Mutations in a minibinder designed against a Luteimonas PRC-barrel domain protein

The target was a PRC-barrel domain containing protein from Luteimonas.

Target sequence: MPDLFRPLSSRLLLALVLATAATACSGPAAPGAGAATAQAELDPILADPQPGDLYAAEVTHFSGVSFGDNEDRKAYGLMKVREVTADQVMVITEMGAWPKGRGAVNELRGDLSEITWDEQEVIPLYRNELAGLVADGKILEVRRLDAE

Starting binder sequence: EEEEERRYLELVLRIYEEEFRRLPEEEREELIDYFRFLFSVMRRRGASSEEWFKVMERMLELWIEAQQ

Predicted starting complex, target first:
């Protein structure tokens, strides 16, 4: 019984690890060990932020003033980069928010016209923390619009 | 303030009555509760009633499209 259980457990664990690694390397990582570089690598848009860049994010994490500390509710929405400095990215949030992250991601991927922005609250983000924010699920997806 | 919220919710429900009617009752109640939460957020931000209606109409239209 131990031998039968051990091979089955090993195959299940190996499959889960491979599936996780493949998901983690959702790029074109085809080779064996060592070639699974970095889904931890920062999206180029986050690595070199620009004014006008859009982040789909858990806005309740970033904007406690607007969402209040009485609510245990998470909300999601778009953030827009207003200014970039050497160590910070200054963002604003849209006025609306979604109850689920899919709503913000769908909005980011869709029609961005007529978004109302809260210009009164400018939120600083440290550039060296952006990778952690992605890893923690606080920034879900990013998009750069062409100026033309 | 609470009267303004109630009038807003009544307007949204009238505009999108058919879409709301198609939802299970539990989802309708959750969505209405979320709209009340969002109204309180936008009031804290100083949104005007006009901004409120514009935002909520846009969000509801996008939400309906996402139900496809």
């Amino acid at each position: 019984m131990p031998d039968l259980f051990r091979p089955l457990s090993s195959r299940l664990l190996l499959a889960l690890v491979l599936a996780t690694a493949a998901t983690a390397c959702s790029g074109p990582a085809a080779p064996g060990a060592g070639a699974a570089t970095a889904q931890a690598e920062l999206d180029p848009i986050l690595a070199d932020p620009q004014p006008g860049d859009l982040y789909a994010a858990e806005v309740t994490h970033f904007s406690g003033v607007s969402f209040g500390d009485n609510e245990d509710r998470k909300a999601y929405g778009l953030m827009k980069v207003r200014e970039v400095t050497a160590d910070q990215v200054m963002v604003i949030t849209e006025m609306g928010a979604w109850p689920k992250g899919r709503g913000a991601v769908n909005e980011l991927r869709g029609d961005l016209s007529e978004i109302t922005w809260d210009e009164q609250e400018v939120i600083p983000l440290y550039r060296n923390e952006l990778a952690g924010l992605v890893a923690d699920g606080k920034i879900l997806e990013v998009r750069r619009l062409d100026a033309e | 303030e609470e009267e303004e919220e109630r009038r807003y919710l009544e307007l949204v429900l009238r505009i999108y009555e058919e879409e709301f009617r198609r939802l299970p009752e539990e989802e309708r109640e959750e969505l209405i509760d979320y709209f009340r939460f969002l109204f309180s957020v936008m009031r804290r931000r100083g949104a005007s009633s006009e901004e409120w209606f514009k935002v909520m109409e846009r969000m509801l239209e996008l939400w309906i499209e996402a139900q496809q």

Every structure described here was modelled, and each effect on binding came from a computed interface score rather than an experiment.

The first step introduced p.Val41Tyr, p.Arg45Lys and p.Ser48Thr into the binder, and predicted binding was stronger. In the second helix, Val41 had rested against target Ser66 and Phe67; in a shifted pose, the larger tyrosine reached target Val59, Val65 and Ala97, plausibly filling more nonpolar surface. Lys45 gave up several of the arginine's hydrogen bonds but kept the one to target Thr93 and the salt bridge to Asp118, adding another to Glu121. Loop position 48 made no lasting contact either way. This variant became the working design.

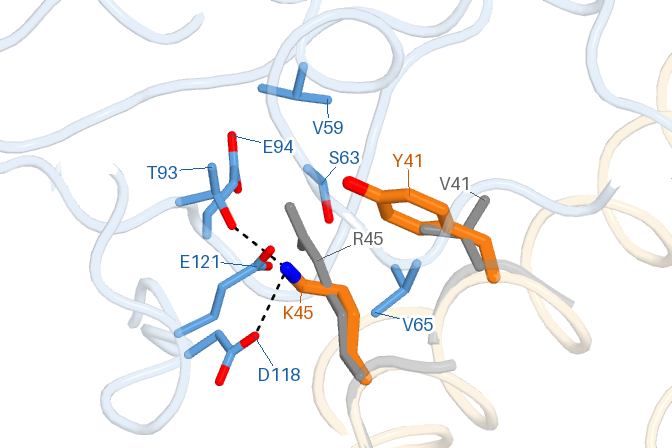
The p.Arg45Lys and p.Val41Tyr sites near target Val59, Val65, Thr93, Asp118 and Glu121, with old side chains gray, new ones orange and target residues blue. These views use one predicted model apiece and draw its polar contacts as dashes; the text goes by what most predictions agree on, which may be fewer bonds.

The combination p.Met42Tyr, p.Lys45His and p.Val55Asn was computed to be strongly unfavorable. No reliable pose emerged, leaving the new contacts unknown. Histidine, shorter and mostly uncharged, probably could not reproduce the salt bridges of Lys45, while tyrosine added bulk where Met42 had met target Met95.

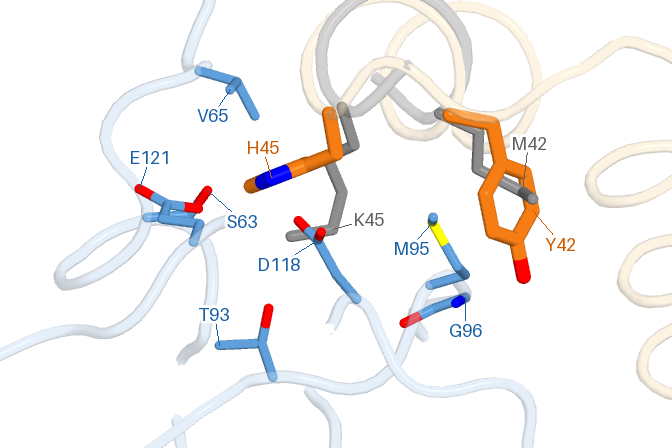
The p.Lys45His and p.Met42Tyr sites with target Met95, Asp118 and Glu121.

With p.Tyr34Asp, p.Glu51Leu and p.Gln67Ile, predicted affinity fell sharply. Binder Tyr34 had hydrogen-bonded to the backbone of target Ala97 and lain against Trp98 and Pro99. Aspartate kept only the Pro99 contact and paired with target Arg73. Leu51 added a contact with target Met95 and Ile67 made none, but binder Arg58 lost its backbone hydrogen bonds as the pose moved. The new ion pair apparently did not offset these losses.

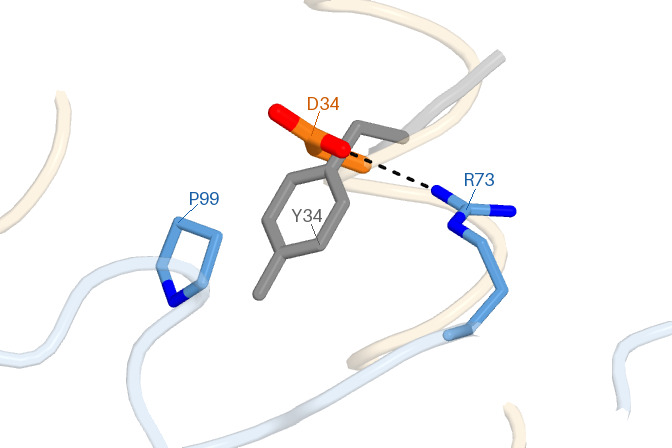
The p.Tyr34Asp site with target Arg73 and Pro99.

Next came p.Arg44Gly, p.Val55Thr and p.Met59His, which together were expected to help. In the third helix, Met59 had touched only target Trp98. Histidine, offering both a flat ring and polar nitrogens, lay against target Gly96, Ala97 and Trp98 and hydrogen-bonded to Glu94. Thr55 settled against target Met95, which valine had only grazed, whereas Gly44 largely gave up the arginine's contacts with target Val65 and Phe67. The histidine offered a plausible explanation, though it was not tested alone. All three mutations were carried into the working design.

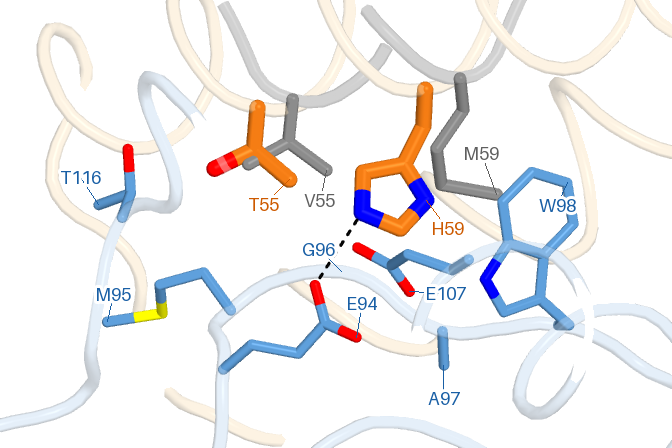
The p.Met59His and p.Val55Thr sites with target Glu94, Met95, Gly96, Ala97 and Trp98.

A variant bearing p.Arg43Lys, p.Leu62Ile and p.Ala66Met was far inferior by the score. Position 43 stayed clear of the target, Ile62 met target Trp98 as leucine had, and Met66 newly reached target Arg102, Gly103 and Asn106. The pose moved and binder Ser40 left target Phe67, but the contacts did not explain so large a decline.

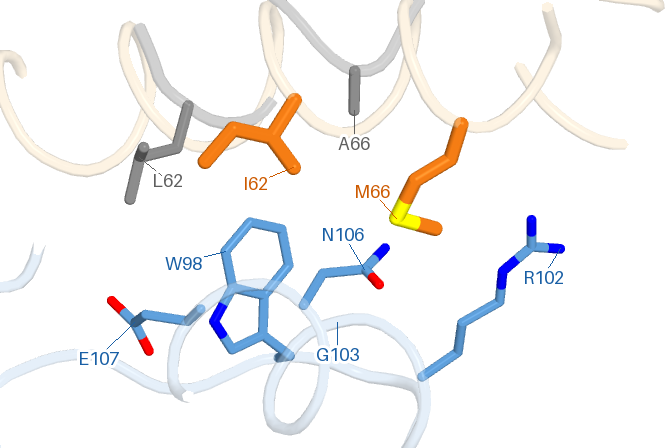
The p.Leu62Ile and p.Ala66Met sites with target Trp98, Arg102, Gly103 and Asn106.

After p.Tyr34Phe, p.Met42Ile and p.Leu62Phe, predicted binding was much weaker. Lacking a hydroxyl, Phe34 lost the hydrogen bond to target Ala97, although it still covered Trp98 and Pro99. Ile42 remained marginal and Phe62 stayed on target Trp98. Altered side-chain shapes may have displaced the binder, but no single cause stood out.

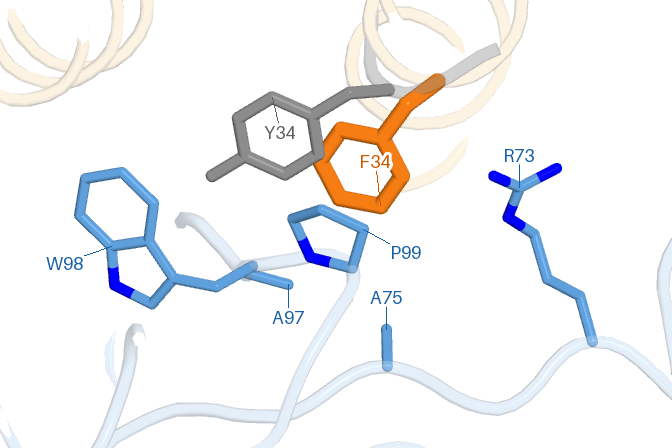
The p.Tyr34Phe site with target Arg73, Ala97, Trp98 and Pro99.

The mutations p.Gly44His, p.Ala47Ile and p.Arg58Lys were expected to hurt considerably. From the third helix, Arg58 had formed salt bridges with target Glu94 and Glu107 and hydrogen bonds to the backbone of Asp111 and Ser113. Lysine merely touched target Glu114, suggesting that this site needed arginine's several hydrogen-bond donors as well as its charge. New contacts of His44 with target Ser66, and of Ile47 with target Met95, did not compensate.

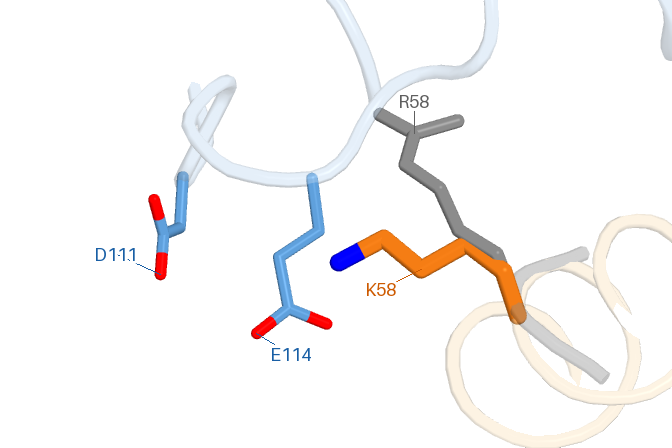
The p.Arg58Lys site with target Asp111 and Glu114.

Predicted affinity fell with p.Gly44Lys, p.Ala47Tyr and p.Trp63Tyr. Lys44 reached target Val65 and Phe67, Tyr47 in the loop hydrogen-bonded to target Asp118, and Tyr63 retained the contact with target Trp98. However, binder Tyr41 withdrew from target Met95 and Gly96, and binder Ser40 from target Phe67. As in the preceding step, enlarging positions 44 and 47 may have nudged the second helix off its seat.

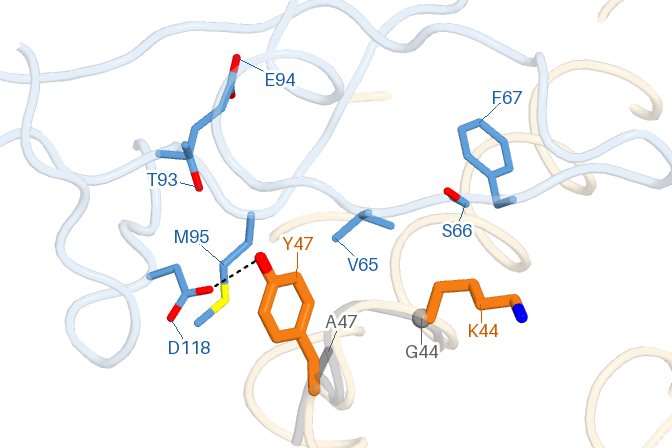
The p.Ala47Tyr and p.Gly44Lys sites with target Val65, Phe67, Met95 and Asp118.

Combining p.Tyr34Phe, p.Lys45Ile and p.Trp63Val was computed to be highly unfavorable, and the binder could not be placed with confidence. Isoleucine could supply neither the salt bridges of Lys45 nor its hydrogen bond to target Thr93, and valine offered target Trp98 much less surface than tryptophan had. Either change might have contributed.

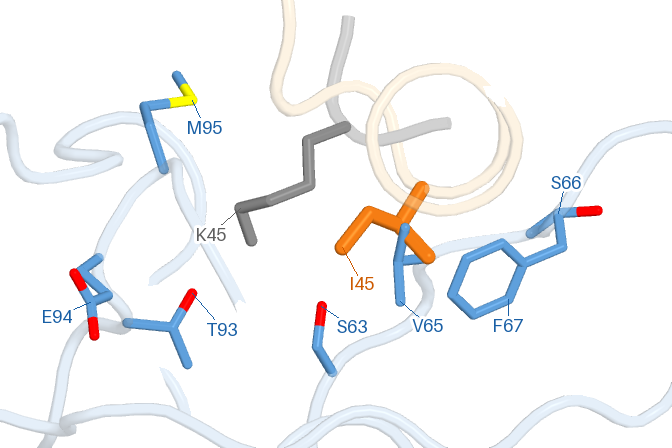
The p.Lys45Ile site with target Val65, Thr93 and Met95.

For p.Lys45Gln, p.Glu51Lys and p.Arg58Tyr, predicted binding was far weaker, with no dependable model of the complex. Both binder cations that had paired with target carboxylates were neutralized at once. A lysine at position 51, which had bordered target Met95 and Thr116, was presumably in the wrong place to substitute.

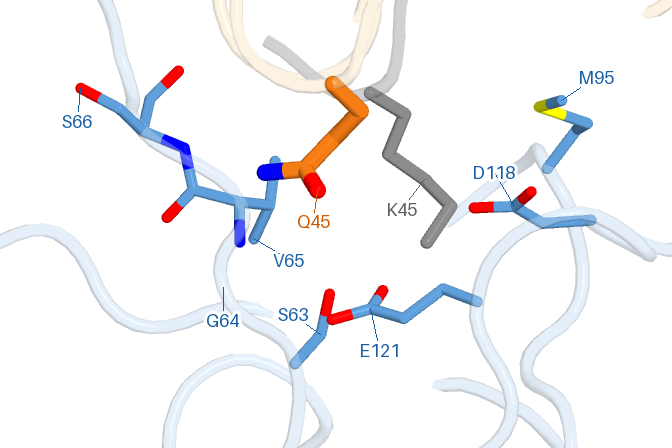
The p.Lys45Gln site with target Met95, Asp118 and Glu121.

The step comprising p.Phe37His, p.Tyr41Phe and p.Glu51Gln produced a steep fall in predicted affinity. In the second helix, Phe37 had spanned target Phe67, Ala75, Ala97, Trp98 and Pro99. The smaller, more polar histidine kept only Phe67 of these and turned toward target Gly68 and Arg73, probably leaving a hydrophobic patch poorly covered. Phe41 preserved all the tyrosine's contacts except target Ala75, and Gln51 lost target Met95.

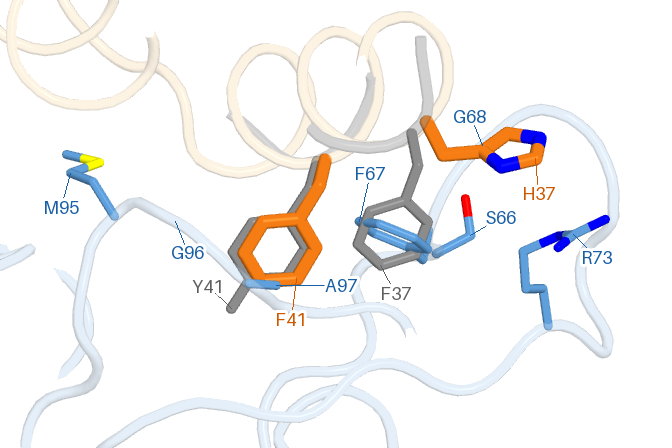
The p.Tyr41Phe and p.Phe37His sites with target Phe67, Gly68, Arg73, Met95 and Ala97.

Introducing p.Tyr34His, p.Tyr41Arg and p.Leu62Ile gave a design inferior by the score. Tyr41 had fitted among target Val59, Val65, Phe67, Ala75 and the Met95 to Ala97 stretch, whereas arginine met only Phe67 and Ala97. A flexible, charged side chain likely suited this nonpolar site poorly. His34 lacked the hydrogen bond to target Ala97, while Ile62 extended to target Asn106 and Glu107.

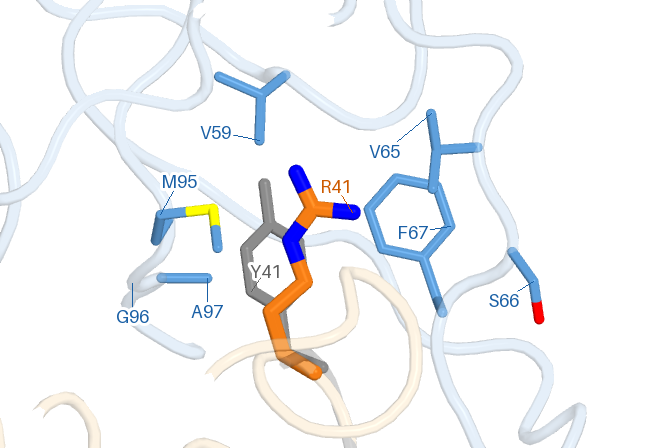
The p.Tyr41Arg site with target Val59, Val65, Phe67, Met95 and Ala97.

Together, p.Phe37Leu, p.Lys45Glu and p.Glu51Arg were expected to hurt severely. No trustworthy pose was obtained. In the earlier arrangement, Glu45 would have faced the like charges of target Asp118 and Glu121, and Leu37 would have lacked the broad ring that had covered target Phe67 and Trp98.

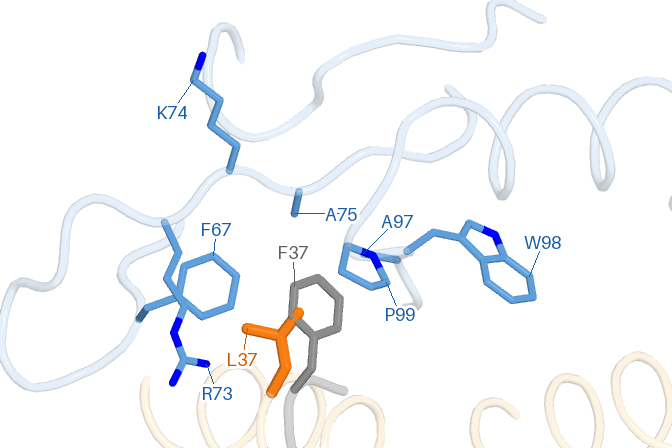
The p.Phe37Leu site with target Phe67, Ala75, Ala97, Trp98 and Pro99.

When p.Tyr34Phe was joined by p.Leu38Val and p.Trp63Val, predicted binding was markedly weaker. Leu38 had rested on target Gly96, but the shorter valine only brushed Ala97. Phe34 again lacked its hydrogen bond, and Val63 still touched target Trp98. The unchanged binder Phe37 lost target Ala97, Trp98 and Pro99, so the smaller residues may have unsettled the packing around this target loop.

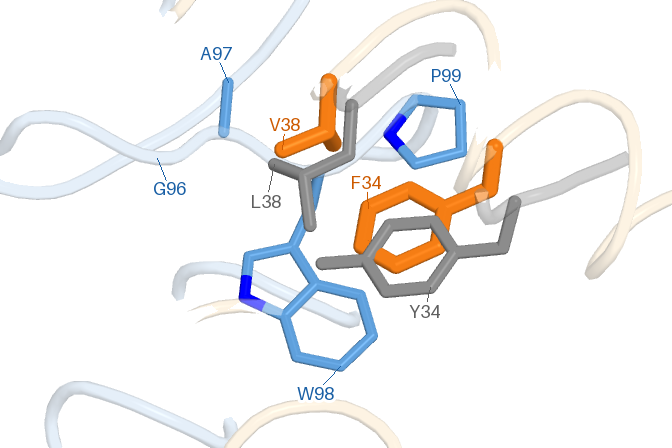
The p.Tyr34Phe and p.Leu38Val sites with target Gly96, Ala97, Trp98 and Pro99.

With p.Tyr34Phe, p.Lys45Arg and p.Leu60Ile, predicted affinity was essentially unchanged, and the working design was retained. Arg45 kept both salt bridges and the hydrogen bond to target Thr93, adding one to the Glu94 backbone. Position 60 stayed out of the interface. Phe34 remained on target Trp98 and Pro99, while binder His59 exchanged its hydrogen bond to target Glu94 for one to the Ala97 backbone. The Tyr34 hydroxyl thus seemed dispensable here, making its removal an unlikely sole cause of the earlier declines.

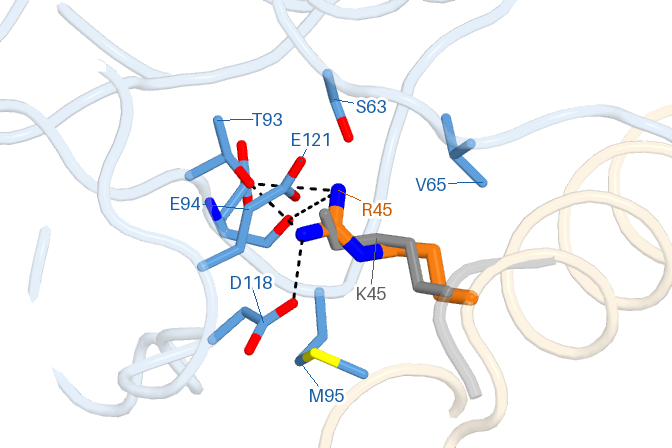
The p.Lys45Arg site with target Thr93, Glu94, Asp118 and Glu121.

The set p.Leu38Phe, p.His59Phe and p.Trp63Tyr was computed to be very unfavorable. Phe59 covered the same target residues as histidine but could not hydrogen-bond to Glu94. Phe38 stayed on target Gly96, and Tyr63 scarcely reached target Trp98. Binder Phe37 again lost target Ala97, Trp98 and Pro99, perhaps because the bulkier rings at 38 and 59 crowded that loop.

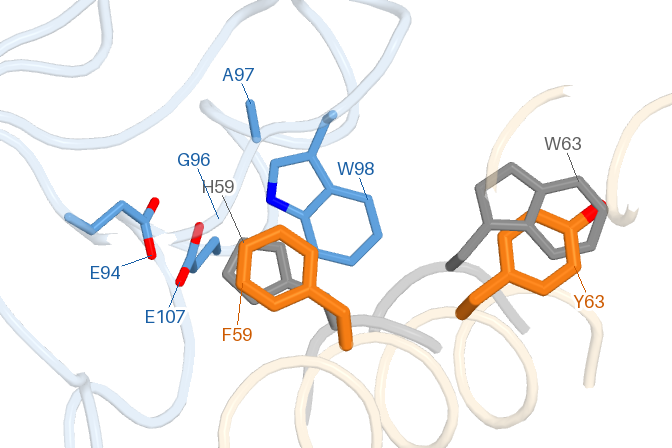
The p.His59Phe and p.Trp63Tyr sites with target Glu94, Gly96, Ala97 and Trp98.

A large drop in predicted affinity followed p.Ser40Met, p.Tyr41Gln and p.Arg58Ile, and the placement of the binder was uncertain. These mutations removed the aromatic ring at 41 and the polar network of Arg58, either of which could have mattered. They also added bulk where Ser40 had met target Phe67.

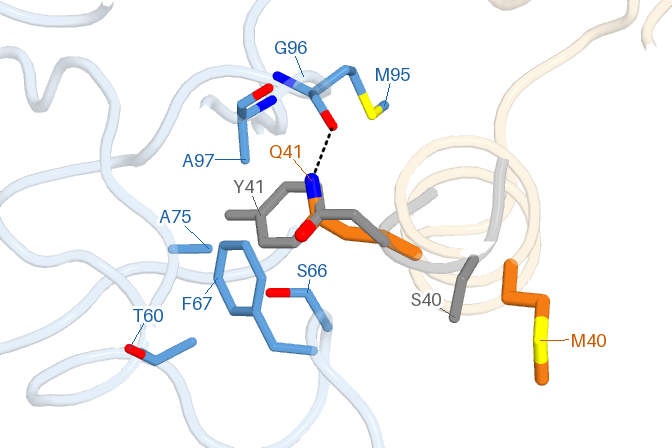
The p.Tyr41Gln and p.Ser40Met sites with target Phe67, Ala75, Met95 and Ala97.

The variant with p.Tyr41Phe, p.Met42Leu and p.Lys45Arg was greatly inferior by the score and yielded no credible pose. Arginine had been tolerated at 45, which cast suspicion on the other two mutations. However, the Tyr41 hydroxyl had no identified hydrogen bond and Met42 had only grazed target Met95, so the contacts left this result unexplained.

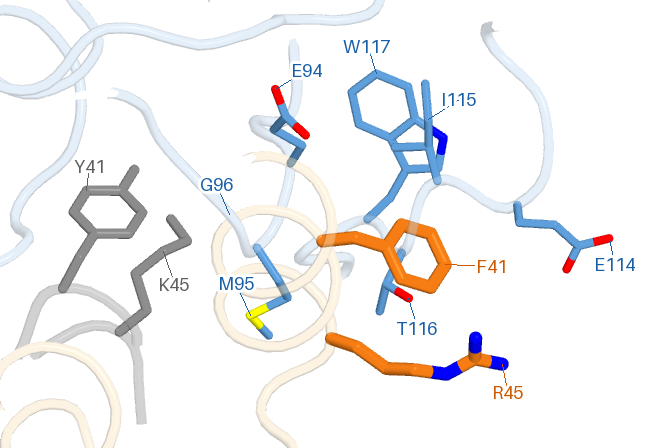
The p.Tyr41Phe and p.Lys45Arg sites with target Glu94, Met95 and Gly96.

The best design overall came from the fourth step and carried p.Val41Tyr, p.Arg44Gly, p.Arg45Lys, p.Ser48Thr, p.Val55Thr and p.Met59His. Its interface was modelled with confidence, and its predicted binding was far stronger than that of the starting binder.

Final binder sequence: EEEEERRYLELVLRIYEEEFRRLPEEEREELIDYFRFLFSYMRGKGATSEEWFKTMERHLELWIEAQQ

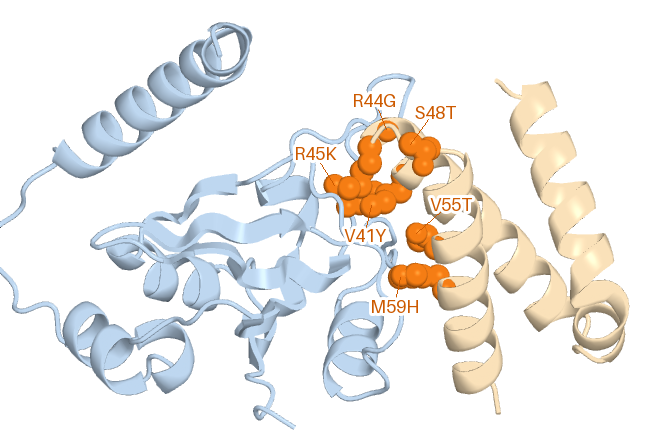
The whole final complex, with the target pale blue, the binder pale orange and side chains differing from the start as orange spheres.

Although no mutation was tested alone, the predictions favored a binder that gripped the target's Glu94 to Pro99 loop and neighboring nonpolar surface with two helices. Aromatic residues carried this packing: Tyr41 against target Val59, Val65 and Phe67, Phe37 between target Phe67 and Trp98, and tyrosine or phenylalanine at 34 over target Trp98 and Pro99. Binder Leu38, Leu62 and Trp63 supported them, with Thr55 on target Met95 and a polar ring, His59, beside target Glu94. Two cations were favored as anchors: lysine or arginine at 45 for target Asp118 and Glu121, and specifically arginine at 58 for target Glu94, Glu107 and the nearby backbone. The predictions disfavored combinations that neutralized or reversed either charge, placed polar or smaller residues at 37, replaced Tyr41 even with phenylalanine, resized Leu38, shrank Trp63, or enlarged positions 44 and 47 together.